The target was a DUF4180 domain-containing protein.

Target sequence: MRQTLGKIATAAHPASRKTGTGAAPTAVAWAGMTSWTLDEVHGVRVFAFAPDGPPVRDAMELVAAAFEHDAEFLVVPAERLAPEFFTLSSGVAGEFLQKLVNYRLRLAVIGDISAHVAASNALRDFVRETNRGRQAWFLETRADLATRLAAPTPHG

Starting minibinder sequence: MNLSDEEIRRKIREIASAPPEMPDFVRVMGFWIIGVIYDMGLELTEEEERRVERIIERIREYRAQ

The structures and binding effects described here, however plausible, were computed rather than measured.

## Design 1: V28I

As far as binding the target went, V28I was predicted to be neutral. Val28, in the binder's second helix, rested against target Leu97 and Gln135, and isoleucine met the same partners. The extra methyl group apparently added little, and the starting sequence remained the working design.

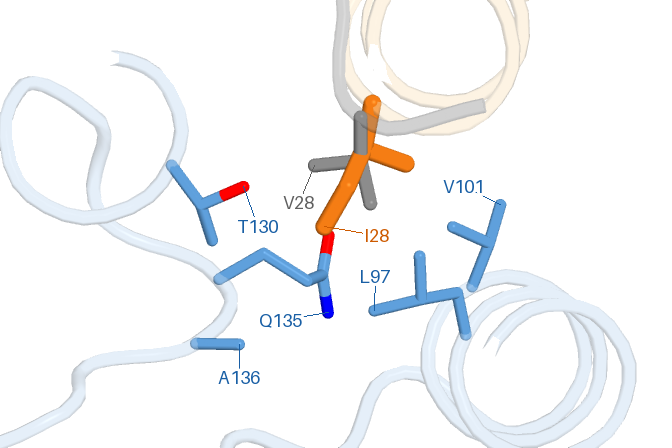
V28I near target Leu97 and Gln135, with the old side chain in gray, the new one in orange and target residues in blue. Here and below, any dashes link polar atoms that lie close in one sampled model; the text counts only contacts that most of the models share.

## Design 2: G35W

G35W sharply lowered the binder's predicted affinity. Gly35, in the second helix, had only grazed target Leu88 and Ala122. Tryptophan lay against target Ala122 and Asp125, while binder Glu14 lost its hydrogen bond to target Gln98. The bulky ring may have kept the helix from settling closely against the target. Glycine was retained.

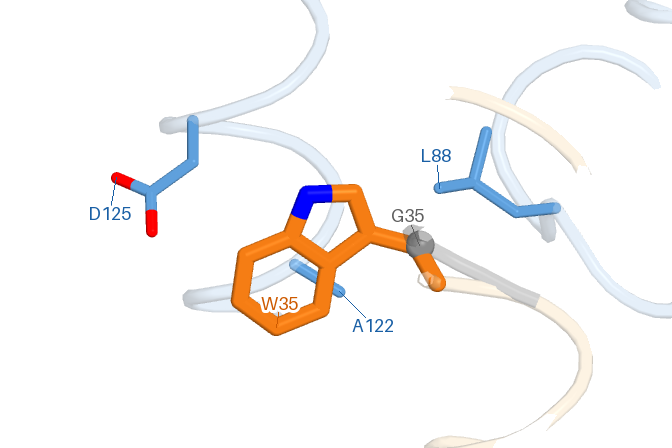
G35W beside target Leu88, Ala122 and Asp125.

## Design 3: M40T

For M40T, the prediction pointed to a large loss in affinity. Binder Met40, in the second helix, had leaned on target Ser89. With threonine, the binder could not be placed reliably on the target, so the new contacts were unknown. A short, branched side chain may have lacked methionine's reach or suited the helix less well. The change was discarded.

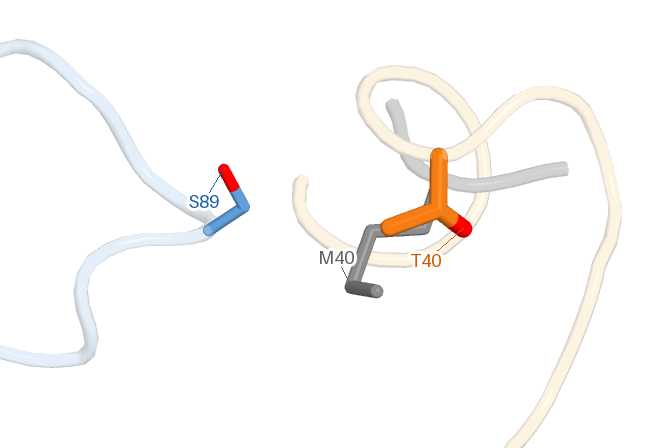
M40T with target Ser89.

## Design 4: M1Y, V36Y and R63E

For modelled binding, the combination of M1Y, V36Y and R63E was strongly detrimental. The binder's terminal Met1 had brushed target Ser89 and Ser90, and Val36 had sat against target Leu88 and Ser89. Arg63, in the third helix, had formed a salt bridge with target Glu129. No dependable complex emerged for the variant. Repulsion from Glu129 and crowding by Tyr36 were both plausible causes, but the effects could not be separated, and none of the changes was kept.

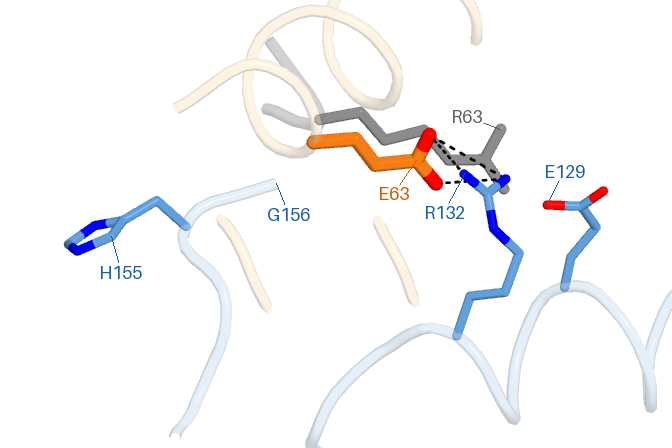
R63E near target Glu129 and Arg132.

## Design 5: D39L

The effect of D39L was to lower predicted affinity. Asp39, in the binder's second helix, had been only marginally in contact with target Leu88, Ser89, Ser120 and Ala122. Leucine pressed more closely on Ser89 and Ala122, but a side chain unable to form hydrogen bonds was probably a poor match for the nearby hydroxyl and backbone groups. It was not adopted.

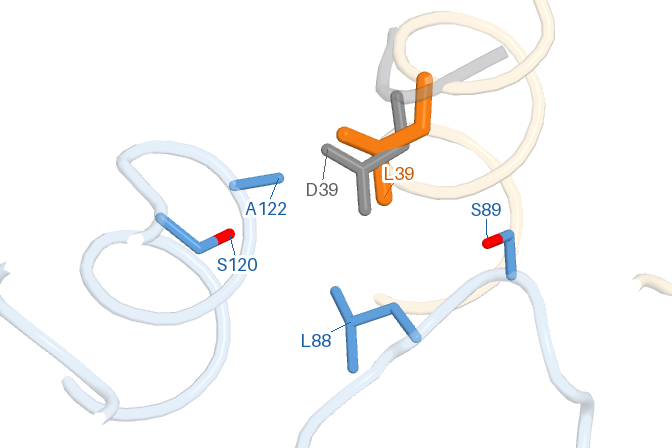
D39L among target Leu88, Ser89, Ser120 and Ala122.

## Design 6: D39E

The prediction for D39E indicated a gain in affinity. Where aspartate had scarcely reached the target, glutamate contacted target Thr87, Leu88 and Ala122. It also formed hydrogen bonds to the backbone of Leu88 and Ser89 and to the Ser89 side chain. The added methylene seemingly brought the carboxylate within bonding distance, outweighing losses elsewhere that included the bond from binder Glu14 to target Gln98. This variant became the working design.

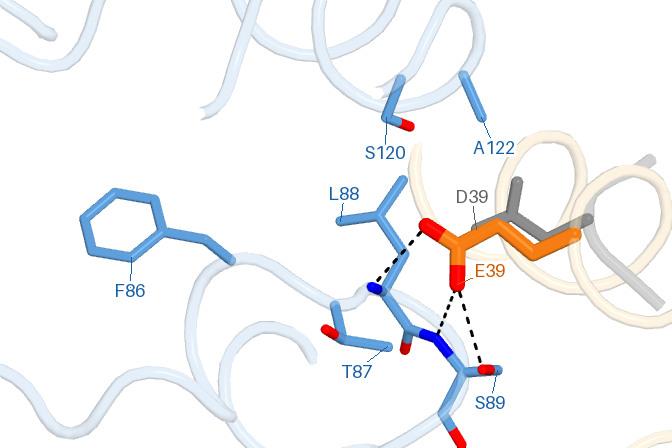
D39E with target Thr87, Leu88, Ser89 and Ala122.

## Design 7: V36I

In terms of predicted binding, V36I was highly detrimental. Like valine, isoleucine at this second-helix position lay against target Leu88 and Ser89, but its neighbours' contacts changed. Binder Glu39 lost its contact with target Thr87 and its hydrogen bond to the Leu88 backbone, while binder Trp32 gained target Gly91 and lost Leu97. This suggested a site too tight for even one more methyl group. Valine stayed.

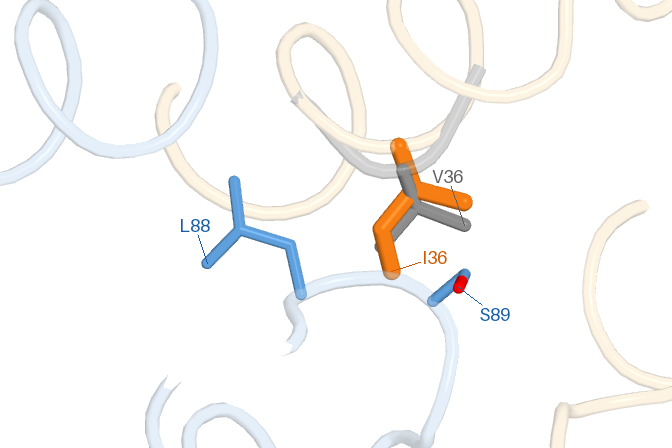
V36I against target Leu88 and Ser89.

## Design 8: F31H

F31H raised the binder's computed affinity. Phe31, in the second helix, had rested on target Glu129, whereas histidine engaged both Glu129 and Phe126. Binder Arg63 also came to lie against target Arg132, although binder Trp32 lost contact with target Leu88. The smaller ring may have fitted more closely against this helical part of the target. His31 joined Glu39 in the working design.

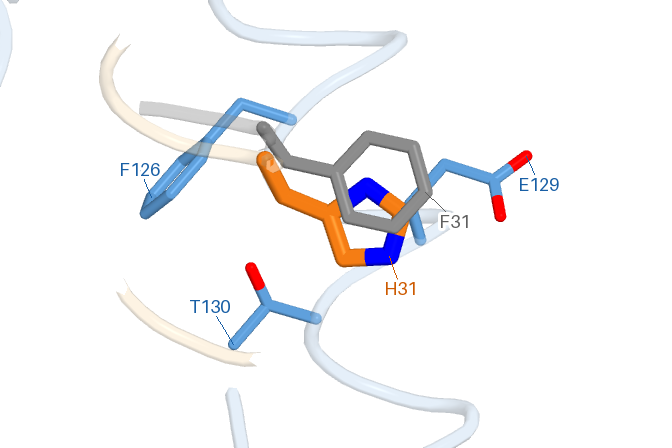
F31H beside target Phe126, Glu129 and Thr130.

## Design 9: R63K

The modelled reading of R63K was a loss in affinity. Lysine preserved the binder's salt bridge to target Glu129 and remained near the positive charge of target Arg132. However, it lacked arginine's hydrogen bond to the Glu129 backbone and its close contact with Arg132. Those interactions, beyond charge alone, probably explained arginine's advantage, and the change was set aside.

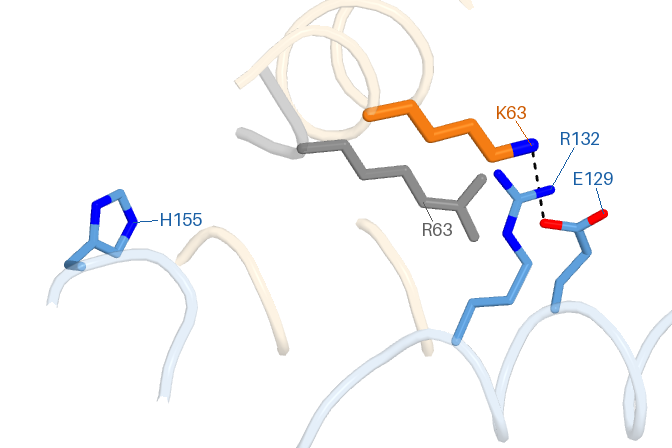
R63K near target Glu129 and Arg132.

## Design 10: E14P, D24L and M29L

As far as predicted binding went, E14P, D24L and M29L were together severely detrimental. Glu14, in the binder's first helix, had been just within reach of target Gln98. In the second helix, Asp24 had formed a salt bridge with target Arg134, and Met29 had covered target Gly94, Leu97 and Gln98. The variant gave no trustworthy bound arrangement. Proline may have disrupted its helix, and Leu24 could not form the salt bridge, but no single change could be blamed. All three were dropped.

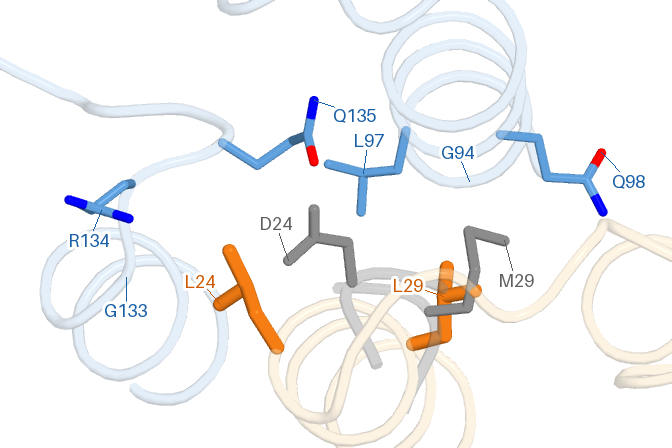
M29L and D24L with target Gly94, Leu97, Gln98 and Arg134.

## Design 11: F25W

Introducing F25W reduced the expected affinity. Both rings, early in the binder's second helix, contacted target Gln98 and Val101. With tryptophan, however, binder Val28, His31 and Trp32 lost touch with target Val101, Phe126 and Ala93, respectively, although Trp32 regained target Leu88. The larger ring may have shifted how the helix sat. The working design kept phenylalanine.

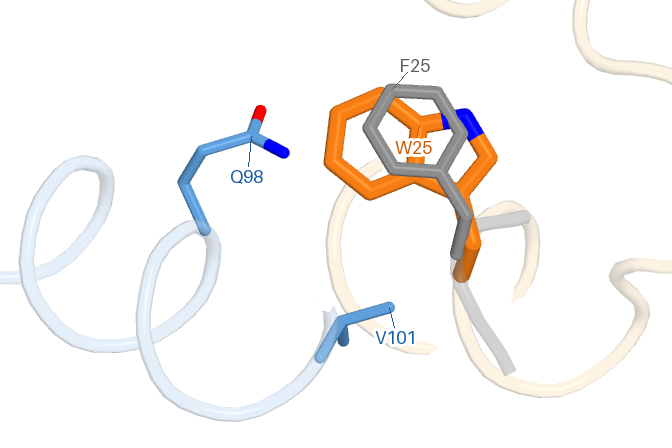
F25W against target Gln98 and Val101.

## Design 12: E39S

For E39S, the computation suggested a loss in affinity. Binder Ser39 only skimmed target Ser89 and Ala122, and glutamate's hydrogen bonds to target Leu88 and Ser89 disappeared. Serine was polar but presumably too short, and a hydrogen bond gained between binder Asn2 and target Ser89 evidently did not compensate. Glutamate was retained.

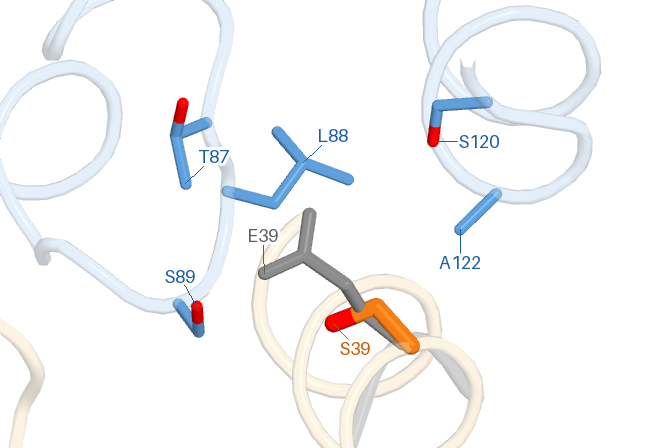
E39S among target Thr87, Leu88, Ser89 and Ala122.

## Design 13: M29S

With respect to modelled binding, M29S was detrimental. Binder Met29 had spanned target Gly94, Leu97 and Gln98, whereas serine reached only Gln98, to which it formed a hydrogen bond. Binder Phe25 also lost target Val101, and binder Trp32 lost target Ala93 and Leu97. New polar contacts, including those made by binder Asn2 and Asp24, seemed a poor exchange for this nonpolar packing. Methionine remained.

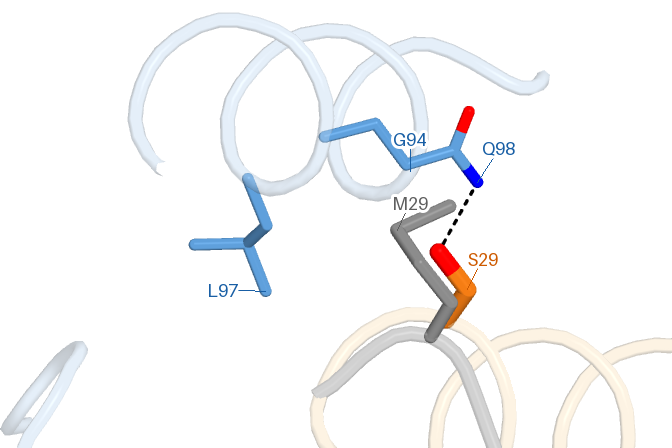
M29S beside target Gly94, Leu97 and Gln98.

## Design 14: R27F, H31L and R63L

Together, R27F, H31L and R63L increased predicted affinity. Arg27, in the binder's second helix, had stood near the similarly charged target Arg134, whereas phenylalanine settled on target Thr130 and Gly133. Leu31 kept histidine's contacts with target Phe126 and Glu129 and added Thr130. Leu63 gave up the salt bridge and hydrogen bond to Glu129 but still touched target Arg132, now without a competing positive charge.

Reduced repulsion and broader nonpolar contact could both have contributed, although no change could be credited individually. All three were carried into the working design.

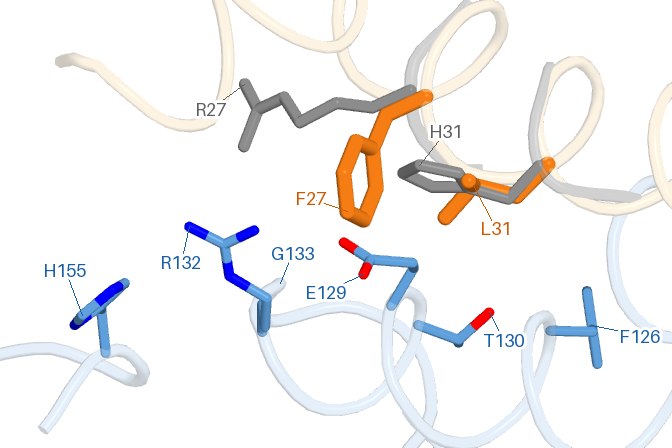
H31L and R27F with target Phe126, Glu129, Thr130 and Gly133.

## Design 15: E39Q

The prediction for E39Q showed no real difference in affinity. Binder Gln39 preserved the hydrogen bonds to the backbone of target Leu88 and Ser89 and to the Ser89 side chain. It added one to target Ser120, while losing glutamate's packing against Thr87 and Leu88. Reach and hydrogen bonding therefore appeared to matter more than negative charge. The working design kept glutamate.

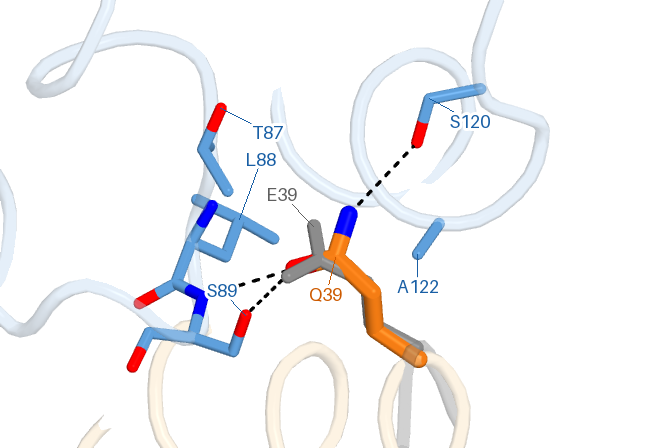
E39Q near target Leu88, Ser89 and Ser120.

## Design 16: F27M

As far as computed binding was concerned, F27M was neutral. Binder Phe27 had lain against target Thr130 and Gly133, while methionine made only glancing contact with target Glu129 and Gly133. The ring's packing thus seemed dispensable, but methionine offered no advantage and was not adopted.

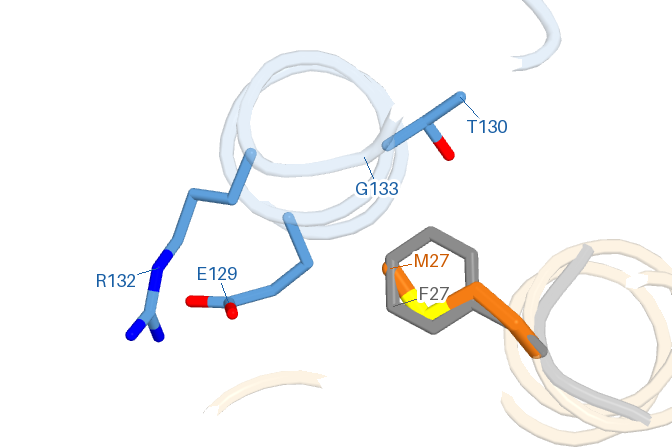
F27M beside target Glu129, Thr130 and Gly133.

## The final design and the target's preferences

The best design overall was design 14, which carried R27F, F31L, D39E and R63L relative to the starting sequence and was predicted to bind far better than it.

Final sequence: MNLSDEEIRRKIREIASAPPEMPDFVFVMGLWIIGVIYEMGLELTEEEERRVERIIERIREYLAQ

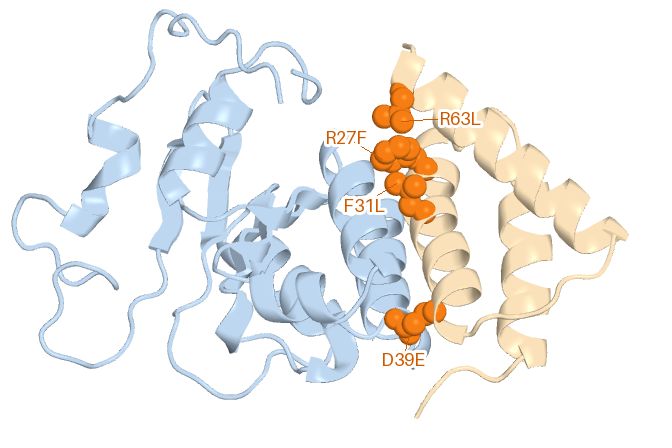
The final complex, with the target in pale blue, the binder in pale orange and side chains that differ from the start as orange spheres.

The modelled interface rested mainly on the binder's second helix. Trp32, which was never varied, lay among target Leu88, Ala93, Gly94, Leu97 and Phe126 and formed a hydrogen bond to the Leu88 backbone. Binder Leu3 added a backbone hydrogen bond with target Ser89, and binder Asp24 paired with target Arg134.

Along this helix, the predictions favored nonpolar side chains of closely matched size: phenylalanine at 25, valine or isoleucine at 28, methionine at 29 and 40, and valine at 36, with glycine retained at 35. At 39 they favored a polar side chain long enough to reach the backbone of target Leu88 and Ser89, either glutamate or glutamine. Facing the target stretch from Phe126 to Arg134, they favored an uncharged set, with phenylalanine or methionine at binder position 27 and leucine at 31 and 63. They disfavored added bulk at 25, 35 and 36, short polar replacements at 29, 39 and 40, leucine at 39 and lysine at 63.